Nanobody design against a xylose isomerase-like TIM barrel protein

A loop tyrosine, surrounded by side chains of the starting nanobody, was the most distinctive residue of this site. The target was a xylose isomerase-like TIM barrel domain-containing protein from Eubacteriales. All structures and binding outcomes here were computed, and none was measured.

Target sequence: MKVTEVEYIVQWAGEHRSYEQKYKEQICFHMCGLFGMDSINCGLMENYSVEHTAQRLRELCYRAGKYTIGVEPMPYSGLPDVKKAWAVVQAAGCDNAKLLLDSWHCVRADQPLDLSVLEGLPAEKIVST

Starting nanobody: QVQLAESGGGLVQPGGSLRLSCSASGGTFIGYAFGWYRQAPGKQRELVASILKARFGGTNYADSVKGRFTISRDNVEKRVYLEMNNLKPEDTAVYYCNAATYYYNYWGQGTQVTVSS

Here is the predicted structure of the unmutated complex.
Amino acid sequence: MKVTEVEYIVQWAGEHRSYEQKYKEQICFHMCGLFGMDSINCGLMENYSVEHTAQRLRELCYRAGKYTIGVEPMPYSGLPDVKKAWAVVQAAGCDNAKLLLDSWHCVRADQPLDLSVLEGLPAEKIVST
Amino acid sequence: QVQLAESGGGLVQPGGSLRLSCSASGGTFIGYAFGWYRQAPGKQRELVASILKARFGGTNYADSVKGRFTISRDNVEKRVYLEMNNLKPEDTAVYYCNAATYYYNYWGQGTQVTVSS
């Protein structure tokens, strides 16, 4: 039996977390426990400073406990590129936060891959799908 | 590489509606975020609406079009749409489709929308 993928945690960086957001996080943590998964991914629609986002990520990581939080960049989001997403992960300084990258996009053959955005990233802080 | 083609532009009276379509070929459609941009004569290109890749969900709109424009995507037909309602003369522009990842951007050739009585 295949385990279903745990959904994203979103809206985790706002000034006040809604009841719905808090409930969604608890469901994600519960599903990880039920299916023996070690990690949960997160994304962010809203745009905040690196410093603000890093503080909220530290808080999320504390709530996640033993689970790893994969922070995913996405164009048109509050974490629009690898540079900002990594800056947030690095500033948060959490052992259980990692940068999530979609490996399909890293190996496209129709354009030169600009690896400068990956320079200096430690492999243990990167999760790929 | 992804190739994008816009259609559905045209001449419409103020208060009218149009639906723009962007077909995408090549690459993995579901892996891209998409945006609609517009550029009026003498102005810089501006983001009008965006839709994230399917896994994230979510849409964003420029303040000038909120409540009037709706972006959507059809992952089966590999199309992105912009439904434009209650059009105003200031919406007159060439509209461009953009497909993006955090590494690459692809642009269509644009479709003209003219709102005039």

Numbering runs sequentially along each chain, not by an antibody scheme. The tyrosine, target Y76, lay among binder A33, Y37, L47, S50 and L52, with hydrogen bonds from Y37, N60 and N98. CDR2 reached toward target Y8, E72 and M74, while CDR3 covered target P73, V82 and the helix around H105. Each step made replacements in the baseline, meaning the best design up to that point.

1. Against the baseline, S50→L with Y103→L was predicted to leave a far poorer binder. S50 in CDR2 had rested against target Y76, and Y103 in CDR3 against target H105, C106 and L113. No reliable pose emerged. Leucine may have crowded the first position or covered less surface at the second.

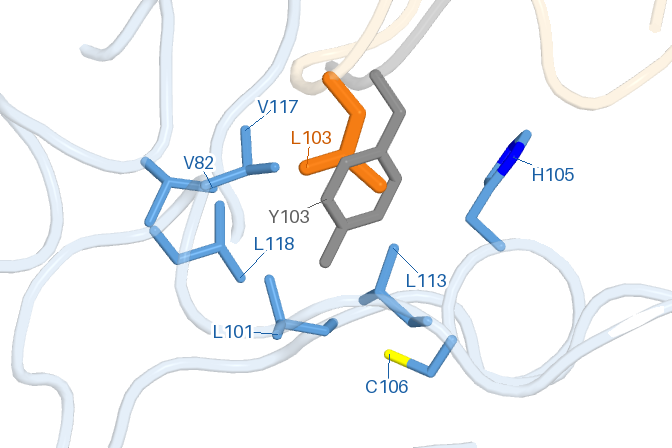
Y103→L is shown near target H105, C106 and L113, with the old side chain gray, the new one orange and target residues blue. Only one of the repeated predictions is pictured each time, with dashes for its possible hydrogen bonds; the text goes by what most predictions agree on, which may be fewer bonds.

2. The predicted verdict on L52→N with K53→P, both in CDR2, was improved binding. N52 traded leucine's contacts with target M45, Y76 and S77 for a hydrogen bond to the Y76 backbone. P53 stayed against target M74 but gave up lysine's salt bridges to target E72 and D102. Binder F56 gained target L44 and S77, while binder Y104 lost target Q111. Proline may have stiffened the loop in a useful shape. Both replacements entered the baseline.

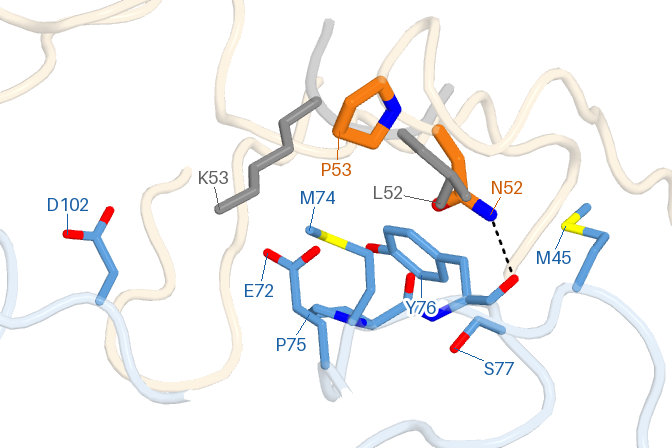
L52→N and K53→P are shown with target M45, E72, M74, Y76 and D102.

3. Relative to the baseline, T28→I, R55→Y and T59→W made the modelled interaction much weaker. In CDR1, I28 grazed target W104 and R108, where threonine had made no lasting contact. In CDR2, Y55 kept target Y8, added M74 and exchanged a salt bridge to E72 for a hydrogen bond. W59, like threonine, only brushed target M45. The pose shifted and binder A33 lost target M74, but no single culprit stood out.

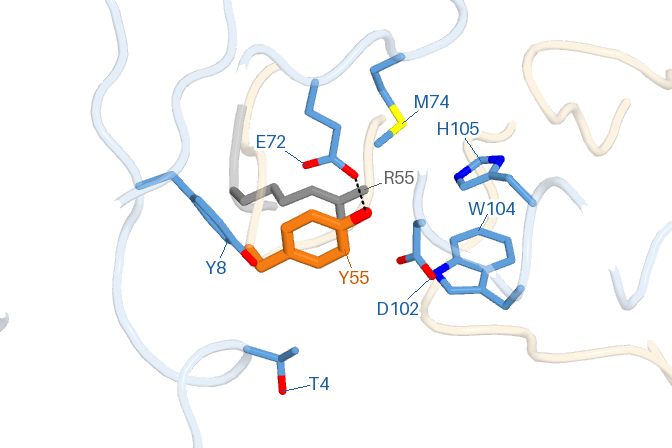
R55→Y is shown with target Y8, E72 and M74.

4. The variant with T28→I, A100→I and T101→D lost heavily on predicted affinity and could not be placed with confidence. In CDR3, A100 had sat against target P75, and T101 had skimmed target P75 and H105. A branched side chain or a partly buried charge may have fitted badly there, although I28 could also have contributed.

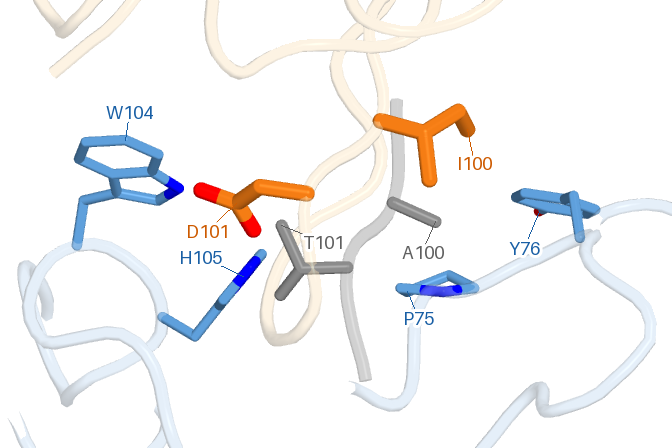
T101→D and A100→I are shown near target P75, Y76 and H105.

5. A33→N with Y104→W was predicted to give a far poorer binder than the baseline, with no dependable pose. A33 in CDR1 had nestled against target M74 and Y76, a setting probably ill suited to a polar amide. Y104 in CDR3 had touched target H105 and A109 and hydrogen-bonded to the H105 backbone, an arrangement that the bulkier tryptophan might not reproduce.

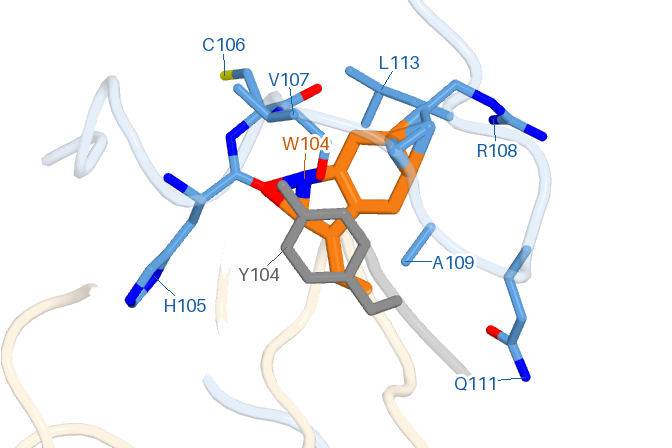
Y104→W is shown near target H105, R108, A109 and Q111.

6. The computed verdict on S50→E with Y106→N was sharply reduced binding, and the pose was uncertain. Y106 in CDR3 had no persistent target contact in the baseline, so suspicion fell on placing a long, charged glutamate against target Y76. As with leucine in step 1, position 50 may have lacked room.

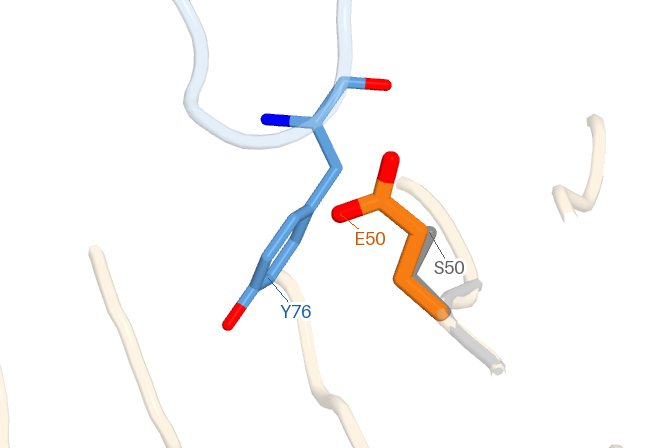
S50→E is shown beside target Y76, with the variant laid onto the earlier design's pose.

7. G31→Y, G35→V and N52→I made the predicted interaction weaker than the baseline's. In CDR1, where the glycines had scarcely reached the target, Y31 lay against target W104 and H105 and V35 against target Y76. I52 touched target M45, M74 and Y76 but lost the backbone hydrogen bond. Binder A33 lost target M74, binder S50 lost target Y76, and binder F56 exchanged target L44 for E72. The added bulk apparently displaced existing contacts.

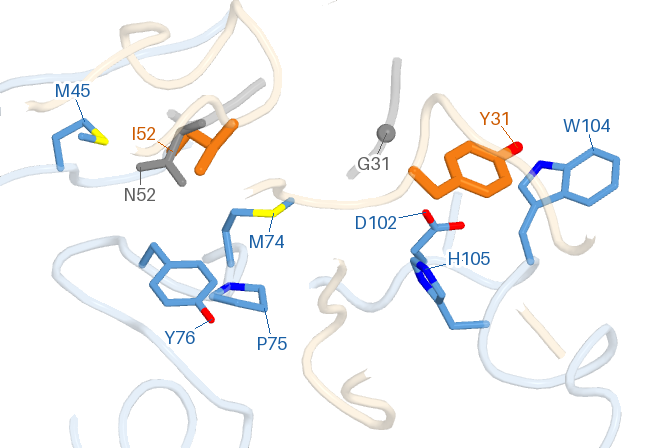
N52→I and G31→Y are shown with target M45, M74, Y76, W104 and H105.

8. Against the baseline, the variant with A100→Y and Y102→A lost on computed affinity. Y100 extended from target P75 to Y76, while binder A33 and Y37 lost their packing against Y76, which suggested competition for that ring. A102 kept target P73 but gave up V82, L101 and a hydrogen bond to the D102 backbone. New contacts from binder Y103 to target L100 and L101 did not appear to compensate.

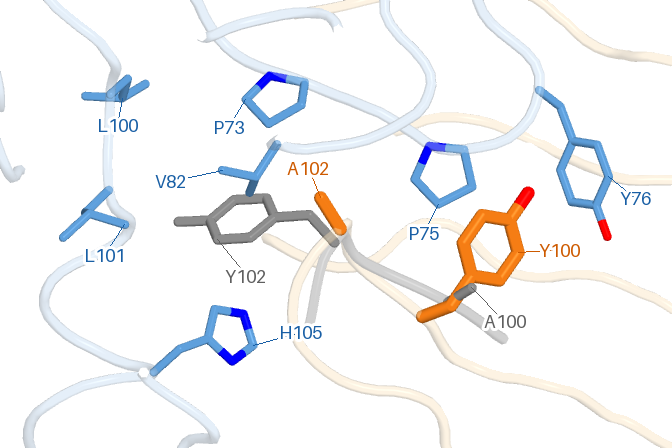
Y102→A and A100→Y are shown with target P73, P75, Y76, V82 and L101.

9. A100→D with Y106→F was predicted to leave a far poorer binder, for which no convincing pose was found. Phenylalanine merely removed a hydroxyl from a residue with no steady target contact. Aspartate seemed the likelier problem, because target P75 offered nothing to offset its charge.

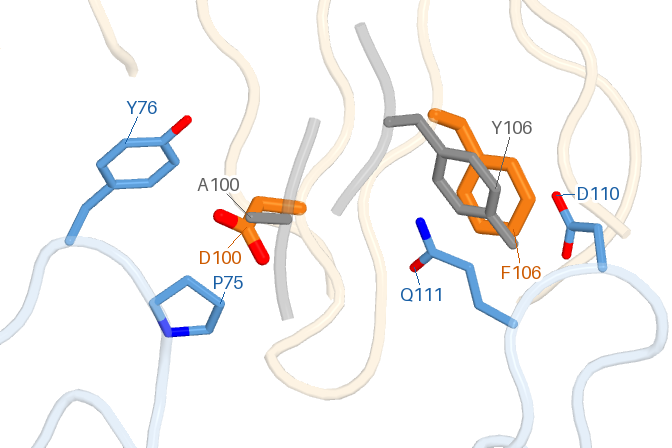
A100→D and Y106→F are shown near target P75, Y76, D110 and Q111.

10. The modelled verdict on A33→Q with Y104→W was greatly reduced binding, again without a reliable pose. A longer amide in place of the alanine beside target M74 and Y76 fared like the asparagine of step 5. Since both variants carried W104, the effects of the two binder positions could not be separated.

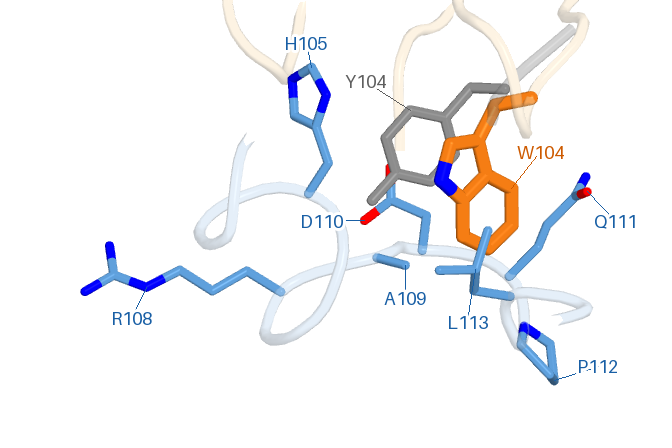
Y104→W is shown near target H105, A109 and Q111, with the variant laid onto the earlier design's pose.

11. Relative to the baseline, A54→S, G58→F and T101→E made the computed interaction much weaker. In CDR2, position 54 stayed clear of the target, while F58 reached target V10, Q11 and M45. E101 formed a hydrogen bond to target H105 and a salt bridge to R108. However, binder F56 lost target L44 and S77, and binder N60 lost its bond to the target Y76 backbone. These established contacts may have mattered more than the new ones.

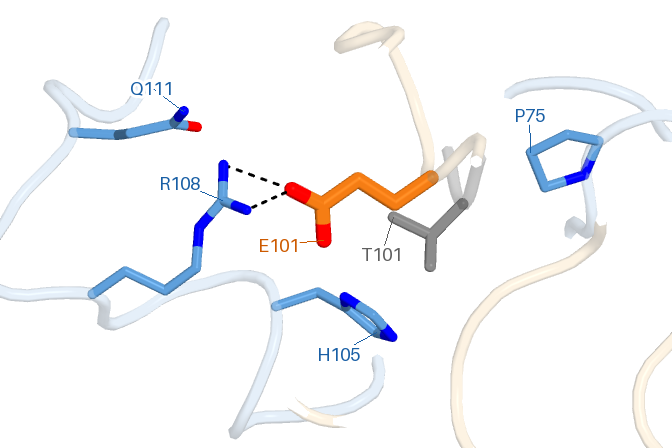
T101→E is shown with target P75, H105 and R108.

12. The variant with F56→Y and T101→I lost heavily on predicted affinity and had no trustworthy pose. F56 in CDR2 had been enclosed by target Y8, G43, L44, M74 and S77, where an added hydroxyl might find neither room nor a partner. Isoleucine at 101, beside target P75 and H105, was an equally possible cause.

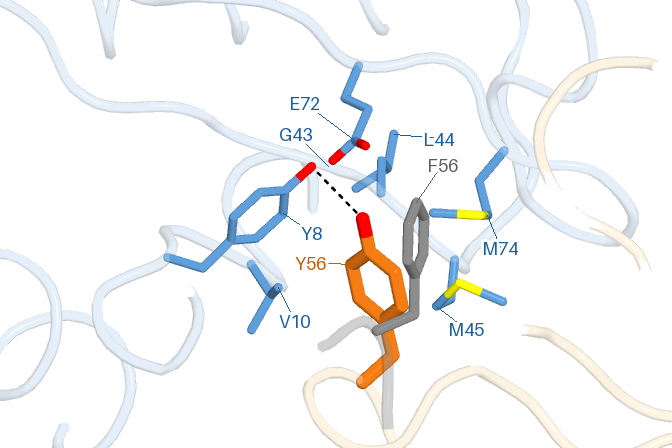
F56→Y is shown among target Y8, G43, L44 and M74.

13. A100→L with Y104→H was predicted to produce a far poorer binder than the baseline, and its placement was uncertain. Leucine added bulk against target P75, while the shorter histidine may have missed tyrosine's hydrogen bond to the target H105 backbone. Either could have unseated CDR3.

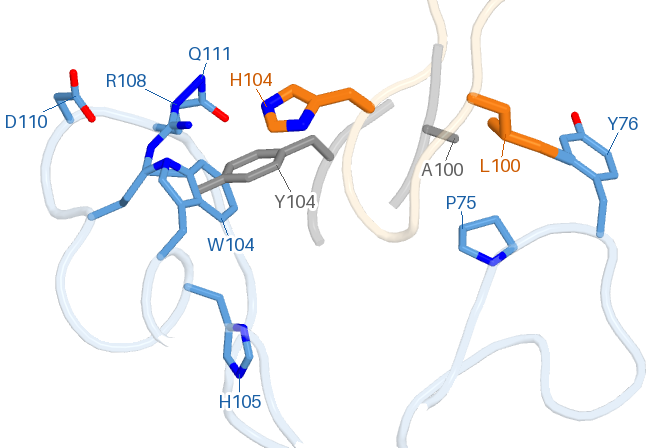
Y104→H and A100→L are shown near target P75, Y76, H105 and R108.

14. The predicted verdict on G58→D with Y102→W was reduced binding. D58 lost glycine's faint contact with target M45. The pose shifted, and W102 left the P73 and V82 patch for other target residues, including V6, C28, M31 and F35. Binder F56 lost target L44, and binder N60 lost its bond to the target Y76 backbone. Tryptophan may have been too large for the original patch.

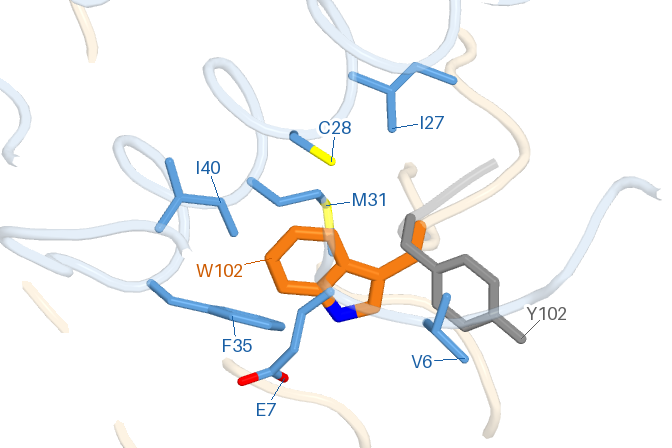
Y102→W is shown with target V6, C28, M31 and F35, with the old binder laid onto the new pose.

15. Relative to the baseline, G31→Y, R55→Y and T59→W made the modelled interaction stronger. Y55 lay against target Y8, E72 and M74, with a hydrogen bond to E72 replacing the salt bridge. Y31 and W59 only grazed target M74 and M45, respectively, and binder A33 lost M74. Step 3 had shared Y55 and W59, so the reversal pointed to I28 being harmful, Y31 being helpful, or both. All three replacements were carried forward.

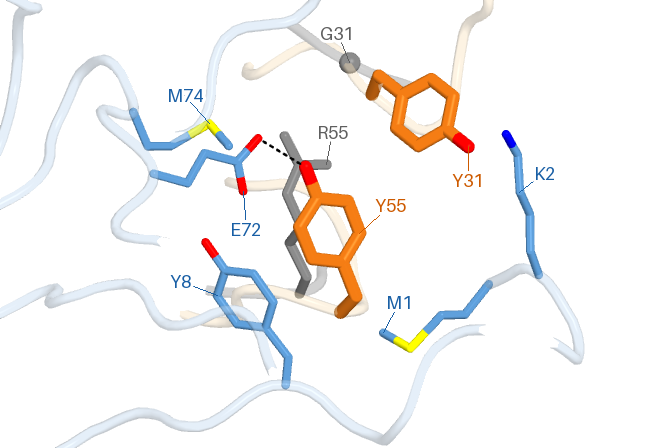
R55→Y and G31→Y are shown with target Y8, E72 and M74.

16. Against the new baseline, the variant with Y32→I and Y102→I won on predicted affinity, and both replacements were kept. I32 in CDR1 gave up a marginal contact with target H105. I102 retained target P73 and V82 but lost L101 and the bond to the D102 backbone, and binder Y103 lost target V82. The contacts did not explain the gain, although isoleucine may have suited this nonpolar patch in size, covering more than alanine without the bulk of an aromatic ring.

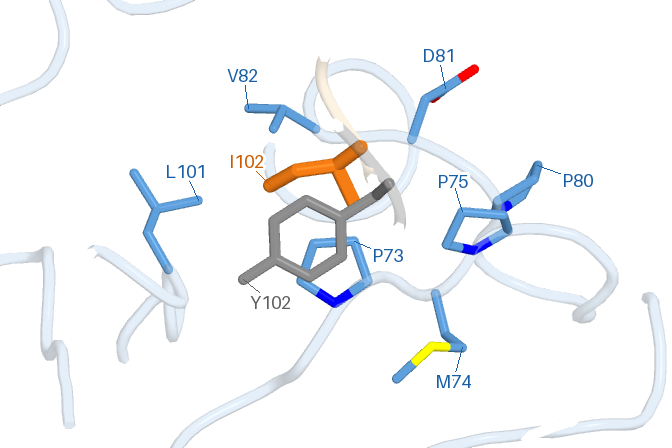
Y102→I is shown with target P73, V82 and L101.

The design from step 16 was the best overall, with a confidently modelled interface and far better predicted binding than the start. It carried G31→Y, Y32→I, L52→N, K53→P, R55→Y, T59→W and Y102→I.

Final nanobody: QVQLAESGGGLVQPGGSLRLSCSASGGTFIYIAFGWYRQAPGKQRELVASINPAYFGGWNYADSVKGRFTISRDNVEKRVYLEMNNLKPEDTAVYYCNAATIYYNYWGQGTQVTVSS

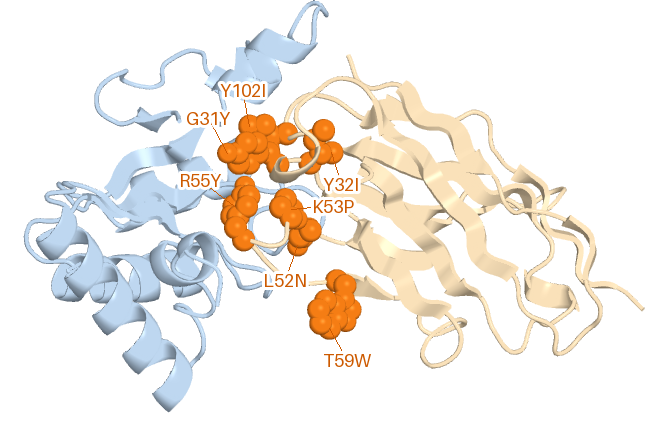
The whole final complex is shown with the target pale blue, the binder pale orange and the side chains that differ from the start as orange spheres.

The predictions favored keeping target Y76 enclosed, with small side chains at binder positions 33, 50 and 100, packing from Y37 and L47, and hydrogen bonds from Y37, N60 and N98. In CDR2 they favored N52 with P53, the proline resting on target M74. A tyrosine at 55 met target Y8 and E72, and a phenylalanine at 56 fitted among target Y8, G43, L44, M45, M74 and S77. A medium-sized nonpolar residue at 102 suited target P73 and V82. Binder tyrosines covered the helix side in the final model, with Y31 on target W104 and H105, Y103 on C106, and Y104 on A109 and Q111.

The predictions argued against bulk or charge around target P75 and Y76, against tryptophan at binder position 102, and against the replacements tried at binder positions 28, 56, 58, 101, 103 and 104. Every replacement came with others, so these preferences remain inferences. Overall, the models favored close packing and neutral hydrogen bonds around target Y76 and M74, and salt bridges appeared dispensable.